# Fitting a minibinder to a PAH2 domain

A tryptophan stands out in the site we are looking at. It lies among phenylalanines, leucines and a methionine, in a hydrophobic surface bordered by charged side chains. Our target is a PAH2 domain-containing protein from the fungal family Gloeophyllaceae, and our binder is a pair of helices, 79 residues in all.

Here is the target: MSMSPTMMSNERSKRPMNPHTTDSALNYLDDVKSQCDEEPGTYDAFLDVMKDFKDGRVEPRGVIQRICSLFHRHPTLLHGFNNWLPDGWRIEYGRDVRGVEVITIITPTERTTRPATSYA

And here is the starting binder: MSEEERRRRERVKEAARSIFEGPYMEYLRRLAASGASSEELFRALMSGFADILFFLVRMLRREEREEERRRRRRRRRRR

Predicted structure:
């Protein structure tokens, strides 16, 4: 796919994907498989989140919640998931002032920070 | 990663590009231009991501099964 002028309207902050979306998806899938190799079922559970979403069984916020639950020990997988989220939706990983690992969920109506372990 | 595995993965990526990167990207552009809500954009983008993932998984598993069948037939012929 080429980047036509009509694709790049003045609302560019809302463009959800780059020209190499398929390559990025395969790379992400590989990352999930390799990072979760020692966690039985996590790779399949990730695919189940996507299937449940397609089938209408989970809402957008629920997708993010389940991703955080699956990947709370994998900051790079949380960060990488943001590539598939439009403006206004984001998962952030960091540490609070006491050094506790935290995950922040951002949606158009929410900004909620919780200990990463709370997603275990 | 072996050279054979790299070639297989490249073929799968090329097939996915030909299917998803034209019509799906056109749909996303139209949806954004129409003033779709943030939730509508989430659904469209995540649905497309899911479709790409399922296609990739299916194709990679299909090629692994085909390669395994070829190995089994070679073993039988060597008996």
């Amino acid at each position: 796919m080429s980047m036509s002028p009509t694709m790049m309207s003045n609302e560019r902050s809302k463009r959800p994907m780059n020209p190499h979306t398929t390559d990025s998806a395969l790379n992400y899938l590989d990352d999930v498989k390799s990072q979760c190799d020692e966690e039985p079922g996590t790779y399949d559970a990730f695919l189940d989140v996507m299937k449940d979403f397609k089938d209408g069984r989970v809402e957008p916020r629920g997708v993010i919640q389940r991703i955080c639950s699956l990947f709370h020990r994998h900051p790079t997988l949380l960060h990488g998931f943001n590539n598939w989220l439009p403006d206004g939706w984001r998962i952030e990983y960091g540490r609070d002032v006491r050094g506790v690992e935290v995950i922040t969920i951002i949606t158009p109506t929410e900004r909620t920070t919780r200990p990463a372990t709370s997603y275990a | 990663m072996s050279e054979e595995e790299r070639r297989r993965r490249e073929r799968v990526k090329e097939a996915a590009r030909s299917i998803f990167e034209g019509p799906y990207m056109e749909y996303l552009r139209r949806l954004a231009a129409s003033g779709a809500s943030s939730e509508e954009l989430f659904r469209a983008l995540m649905s497309g991501f899911a479709d790409i993932l399922f296609f990739l998984v299916r194709m990679l598993r299909r090629e692994e099964r085909e390669e395994e069948r070829r190995r089994r037939r070679r073993r039988r012929r060597r008996r």

Every structure and effect is computed by comparing modelled interfaces, and none is measured. Each variant makes a few swaps in the binder, starting from the best design so far, and they carry forward only if it ranks higher.

## The hydrophobic surface and its edge

We begin with R17Y/I52W/L56A. Binder Arg17 forms a salt bridge with target Asp23, while Ile52 rests on target Ala25, and Leu56 on target Ala25 and Leu26. The variant ranks lower. The tryptophan spreads over target Thr22, Ala25 and Leu26, but this may not repay the lost bridge and the contacts that the short alanine gives up.

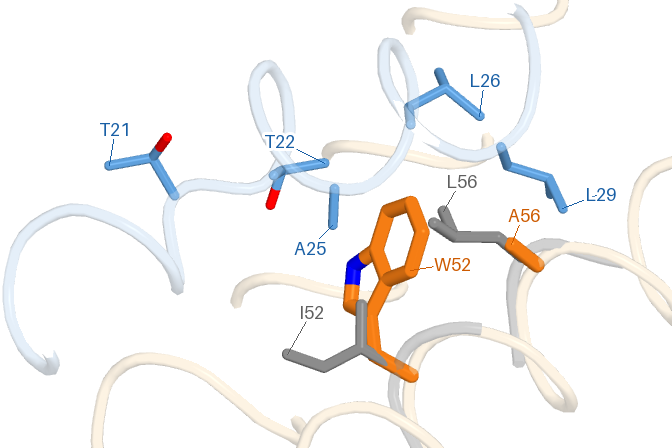
I52W and L56A near target Thr22, Ala25 and Leu26, with old side chains gray, new ones orange and target residues blue. These views use one predicted model apiece and draw its polar contacts as dashes; some don't hold up in repeat predictions, and the text doesn't count them.

Next comes A16T/M25L/F42K/A50W. Binder Phe42 sits in a pocket that includes target Phe53, Val63, Ile64 and Trp89; the other three touch target Thr22, Met17 and Lys54, respectively. This variant is far less likely to bind, by the model, and cannot be placed reliably. Burying a charged lysine is a plausible cause, though no swap is isolated.

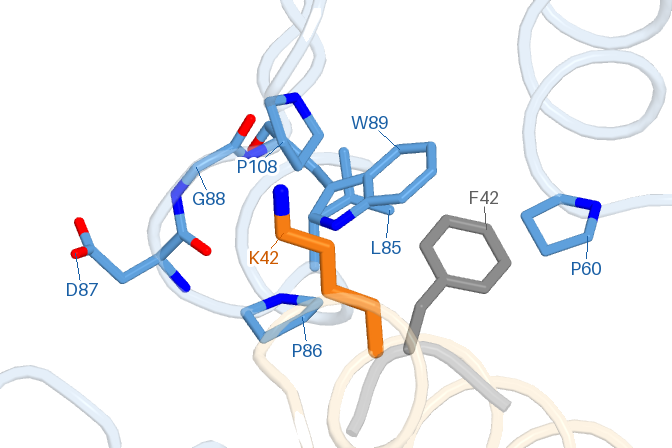
F42K, laid onto the earlier design's pose, near target Pro60, Leu85 and Trp89.

In M46F/L60F/R70E, binder Met46 starts against target Met50, Phe53, Phe81 and Trp84. Leu60 grazes target Leu26, and binder Arg70 has no regular partner. The set is predicted to be harmful. The new rings reach target Val63 and Leu26, yet binder Phe49 loses target Phe81, and binder Ser38 loses a hydrogen bond. Perhaps a rigid ring at 46 displaces neighbours that flexible methionine accommodates.

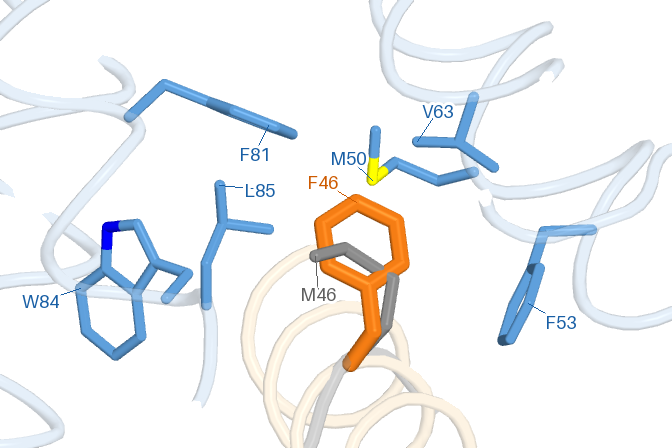
M46F among target Met50, Phe53, Val63, Phe81 and Trp84.

Now take Y24H/L41A/L53K/V57I. Binder Leu53 lies against target Leu29 and Phe46, Val57 against target Leu29 and Leu47, and Leu41 against target Pro86; binder Tyr24 has no consistent contact. The variant ranks far lower, with no dependable placement. The lysine is a natural suspect, since it would have to shed water to occupy a nonpolar spot.

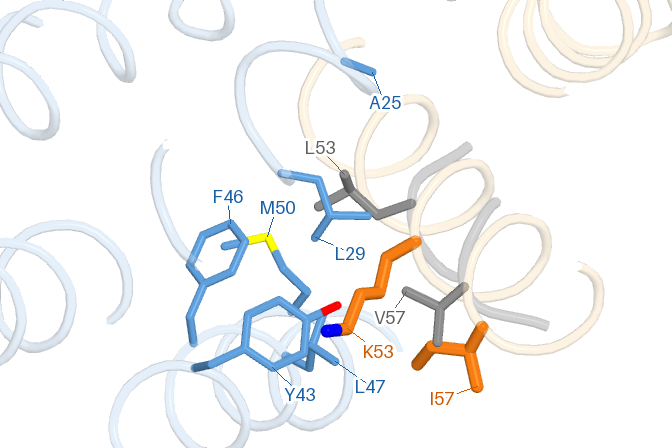
L53K and V57I, laid onto the earlier design's pose, near target Leu29, Phe46 and Leu47.

E21F/R29K/E39I/F49G reaches the middle of the site, where binder Phe49 meets target Ala25, Tyr28, Phe46, Met50, Phe81 and Trp84. Binder Glu21 hydrogen-bonds to target Thr22, Glu39 touches target Pro60, and Arg29 is free of the target. These swaps are predicted to destabilize the complex greatly, and its geometry becomes uncertain. Glycine probably leaves a cavity and weakens the helix.

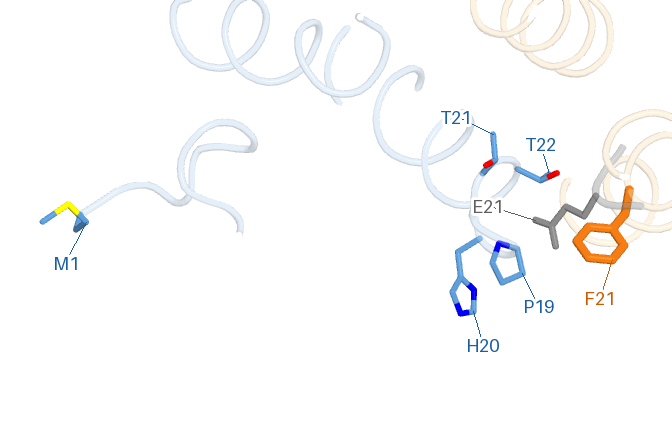
E21F beside target His20, Thr21 and Thr22.

M25V/R29L/F49N changes that same central phenylalanine, along with the binder's free Arg29 and its Met25, which touches target Met17. It ranks lower. Valine keeps that contact, and the asparagine hydrogen-bonds to the backbone of target Trp84, but the rest of the ring's partners are gone. A polar bond seems a poor exchange for filling this pocket.

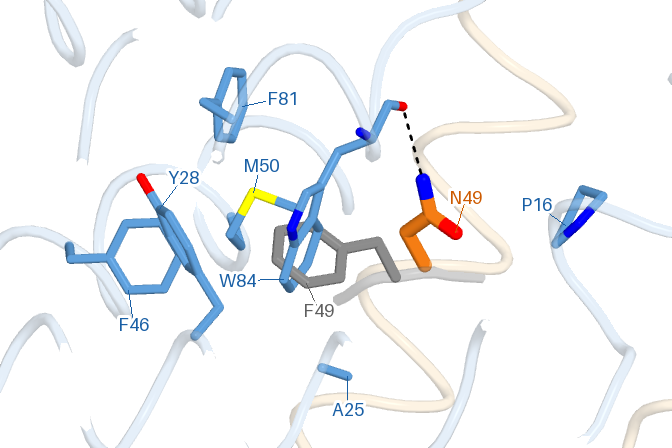
F49N with target Tyr28, Phe46, Met50, Phe81 and Trp84.

What about R9Y/F49W/D51S/L56T? Besides the central ring, this replaces the binder's salt bridges from Arg9 to target Asp30 and from Asp51 to target Lys54, and the leucine on target Ala25 and Leu26. It is predicted to be very harmful. Both bridges become hydrogen bonds, and the tryptophan misses target Phe46 and Phe81, suggesting that the larger ring cannot seat as deeply.

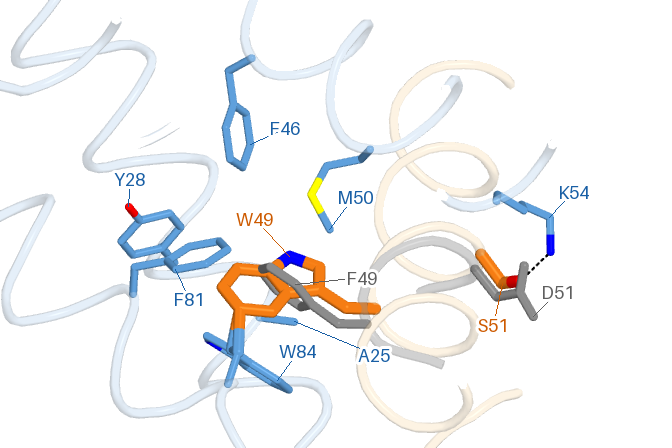
F49W and D51S with target Tyr28, Met50, Lys54 and Trp84.

## The polar rim and the loops

K13N/R17L/R29F lies in the binder's first helix. There, Lys13 leans on target Asp23 and Leu26, Arg17 pairs with target Asp23, and Arg29 has no partner. The swaps are predicted to be harmless, with no real gain, so they are not kept. The asparagine hydrogen-bonds to target Thr22 and Asp23, and the phenylalanine finds target Arg15, which may offset the missing bridge.

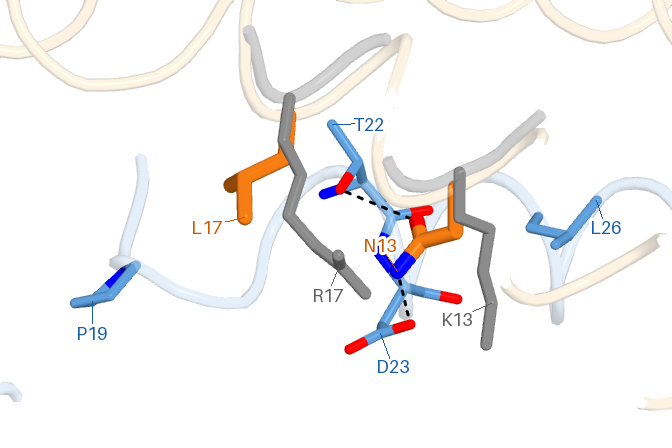
K13N and R17L near target Pro19, Thr22 and Asp23.

With S38K/F42Y/L45F/R61Y we move to the target loop where binder Ser38 hydrogen-bonds to Asp87 and Trp89. Binder Phe42 fills its pocket, Leu45 touches target Met17, Trp84, Leu85 and Pro86, and Arg61 brushes target Asp44. By the model, binding is far less likely, and no clear arrangement emerges. Larger side chains at 38, 42 and 45 may overcrowd this corner.

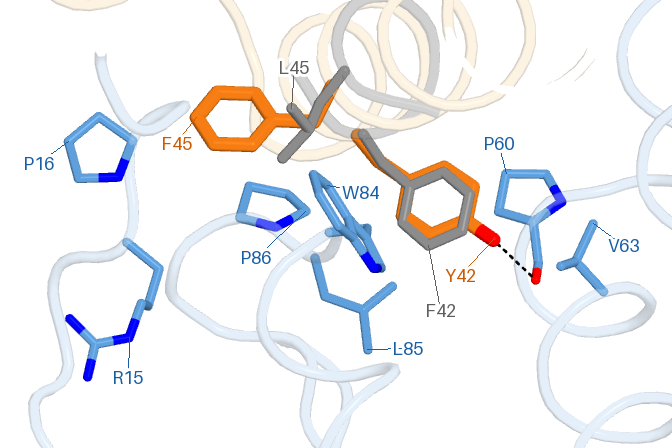
F42Y and L45F near target Pro60, Val63, Trp84 and Pro86.

L28I/L45I/F54L also changes binder Leu45, together with Leu28, which touches target Met17, and Phe54, which lies on target Met50 and Lys51. This variant ranks higher and becomes the best design so far. Curiously, each swapped position loses contacts. Elsewhere, binder Lys13 gains a salt bridge to target Asp23, and binder Glu21 and Tyr24 engage target Thr21. The swaps may together let the first helix settle better, and all three carry forward.

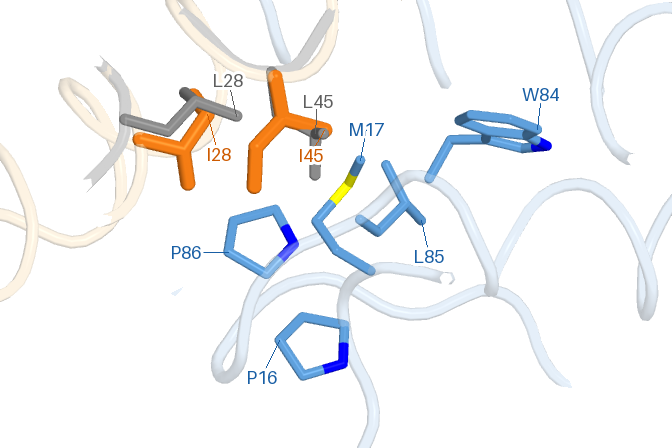
L45I and L28I with target Met17, Trp84, Leu85 and Pro86.

## The aromatic centre and its flanks

From that design comes A16G/S38A/F49I/A50L. Binder Ala16 skims target Thr22, Ser38 bonds to the target loop, Phe49 occupies the centre, and Ala50 touches target Met50 and Lys54. The variant ranks far lower, and its position is unresolved. Isoleucine probably cannot fill the ring's space, and alanine lacks the serine's hydroxyl, but we cannot separate those costs.

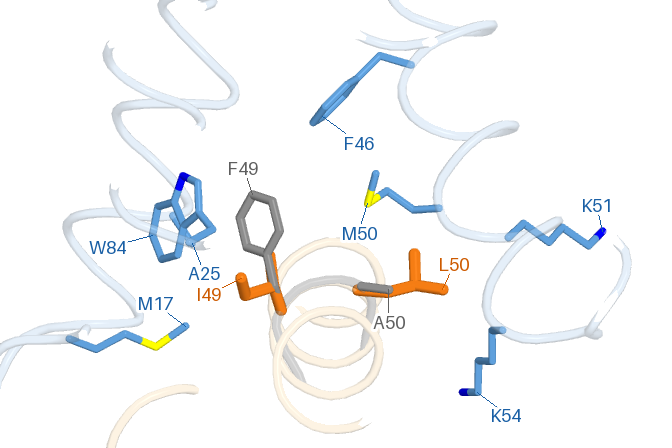
F49I and A50L near target Phe46, Met50, Lys54 and Trp84.

Consider Y24E/L41S/M46F/L56K. Binder Tyr24 now touches target Met17 and Thr21, Leu41 meets target Pro86, Met46 sits among the target's aromatics, and Leu56 covers target Ala25 and Leu26. The combination is predicted to destabilize the complex severely. The new lysine pairs with target Asp30, but the glutamate finds no partner, the phenylalanine misses target Trp84, and binder Lys13 loses its bridge. Those losses apparently outweigh the new charge pair.

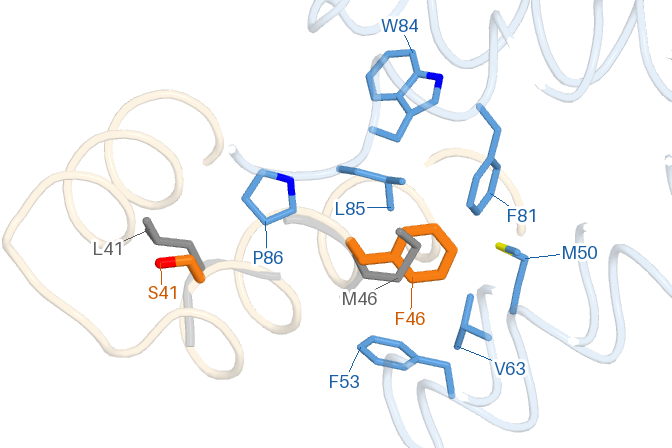
M46F and L41S with target Phe53, Val63, Trp84 and Pro86.

Y24S/D51E/I52Y/V57T replaces the same tyrosine, plus binder Asp51, paired with target Lys54; Ile52, now on target Thr22; and Val57, on target Leu29 and Leu47. It ranks far lower. The binder shifts, the glutamate fails to keep the salt bridge, and the threonine makes only glancing contact. The bulky tyrosine at 52 might be levering the helices out of place.

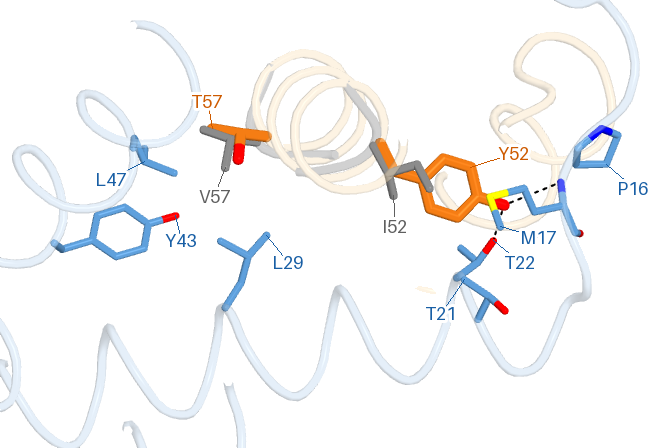
I52Y and V57T, with the old binder laid onto the new pose, near target Thr21, Thr22, Leu29 and Leu47.

In E39M/F49E/D51W/I52V, binder Asp51 and Ile52 change again, with the central Phe49 and with Glu39, which sits near the like charge of target Glu59. The model finds this variant much less likely to bind and gives no trustworthy arrangement. Any relief from repulsion is probably overwhelmed by putting a carboxylate in the aromatic pocket.

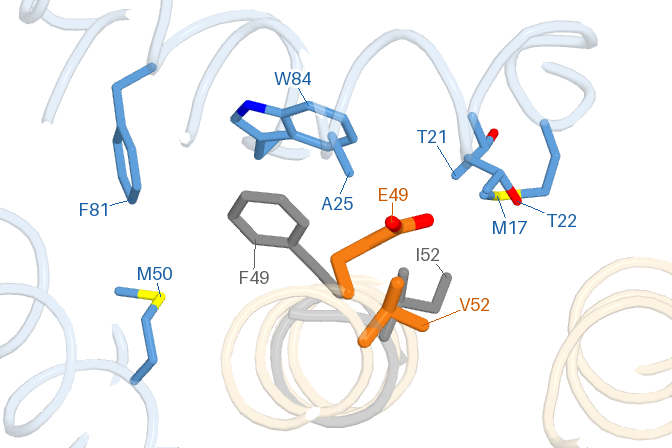
F49E and I52V near target Thr22, Ala25, Met50 and Trp84.

## Around the perimeter

Now we have A16S/Y24M/R61G/R71E. Binder Ala16 only brushes target Thr22, Tyr24 rests on target Met17 and Thr21, Arg61 grazes target Asp44 and Leu47, and Arg71 makes no lasting contact. The set is predicted to be helpful, and all four swaps join the best design so far. The serine hydrogen-bonds to target Thr22, and the methionine lies against target His20. A small hydroxyl and a flexible chain plausibly suit this edge, though neither can take sole credit.

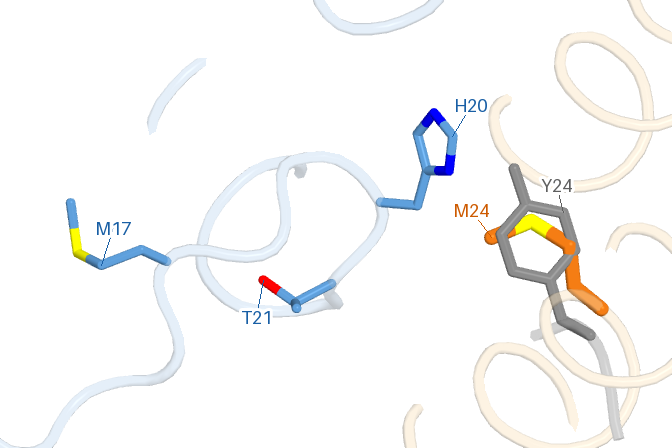
Y24M beside target Met17, His20 and Thr21.

Next is R17F/A32E/R43A/L54Y. Binder Arg17 and Arg43 form salt bridges with target Asp23 and Glu59, Leu54 touches target Lys51, and Ala32 is clear of the target. The variant ranks about the same and is not carried forward. Both bridges go, as does that of binder Arg9, while the tyrosine hydrogen-bonds to the backbone of target Leu47. Either these bridges contribute little, or the other changes compensate.

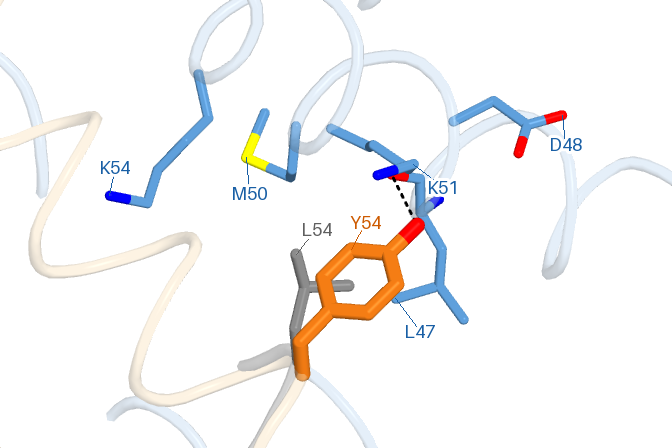
L54Y near target Leu47, Met50 and Lys51.

E21T/I45L/V57F returns binder position 45 to leucine. Beforehand, Ile45 touches target His20, Trp84 and Pro86, Glu21 bonds to both backbone and side chain of target Thr22, and Val57 meets target Leu29 and Leu47. The swaps are predicted to be strongly harmful. The threonine loses the backbone bond, the leucine adds target Leu85, and the phenylalanine trades target Leu29 for Tyr43. Such modest changes do not readily explain so large a drop.

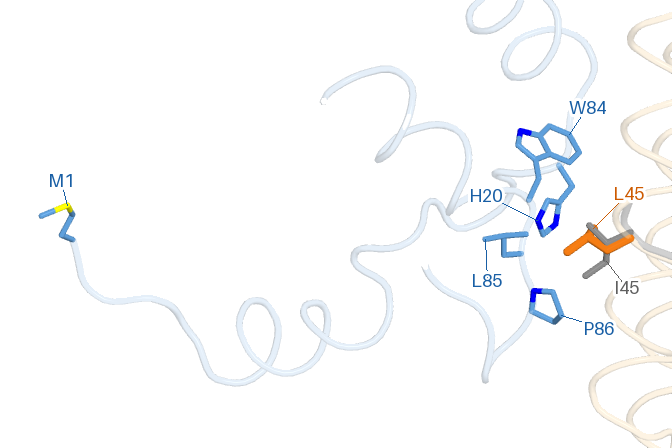
I45L with target His20, Trp84, Leu85 and Pro86.

In K13E/R17K/L60P, binder Lys13 and Arg17 both start out paired with target Asp23, and Leu60 rests on target Leu26. This variant ranks far lower. The glutamate now faces a like charge, the new lysine hardly reaches the target, and the proline loses the leucine's contact. Repulsion and a disrupted helix are both likely contributors.

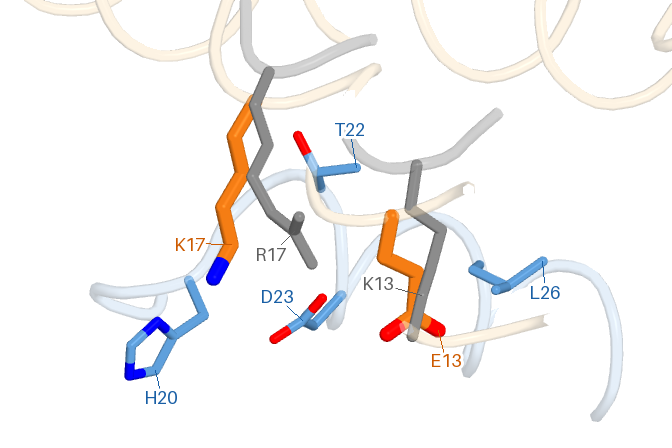
K13E and R17K near target Thr22, Asp23 and Leu26.

## The whole interface

The best design overall combines L28I/L45I/F54L with A16S/Y24M/R61G/R71E. It ranks far higher than the start, and its interface is predicted with confidence.

Here is its sequence: MSEEERRRRERVKEASRSIFEGPMMEYIRRLAASGASSEELFRAIMSGFADILLFLVRMLGREEREEERRERRRRRRRR

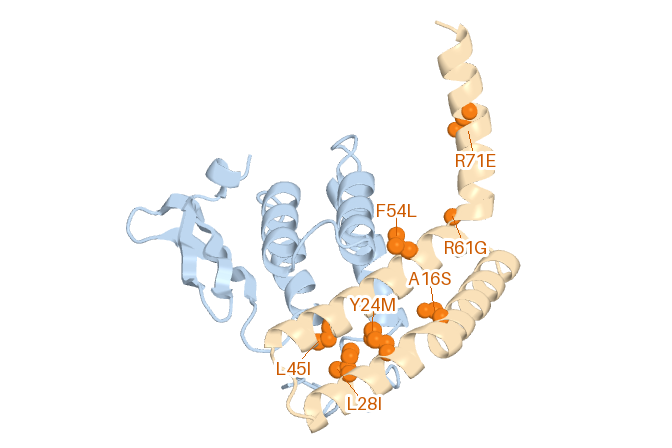
The final complex, with the target pale blue, the binder pale orange and side chains that differ from the start as orange spheres.

So what does this target want? The predictions favor a hydrophobic stripe on the binder's second helix: Phe42 in the pocket by target Trp89, flexible Met46 and Phe49 against target Trp84, and aliphatic side chains at 45, 53, 56 and 57. The most repeated evidence concerns Phe49, since every variant replacing it ranks lower, although always with other swaps alongside.

At the rim, they favor a lysine or a neutral hydrogen-bond donor at binder position 13, facing target Asp23, and polar partners for target Thr22, such as binder Ser16 and Glu21. The salt bridges from binder Arg17 and Arg43 look more negotiable. The things to avoid, by these predictions, are charges in the hydrophobic pockets, extra bulk along the stripe, an acid facing target Asp23, and proline within the binding helix.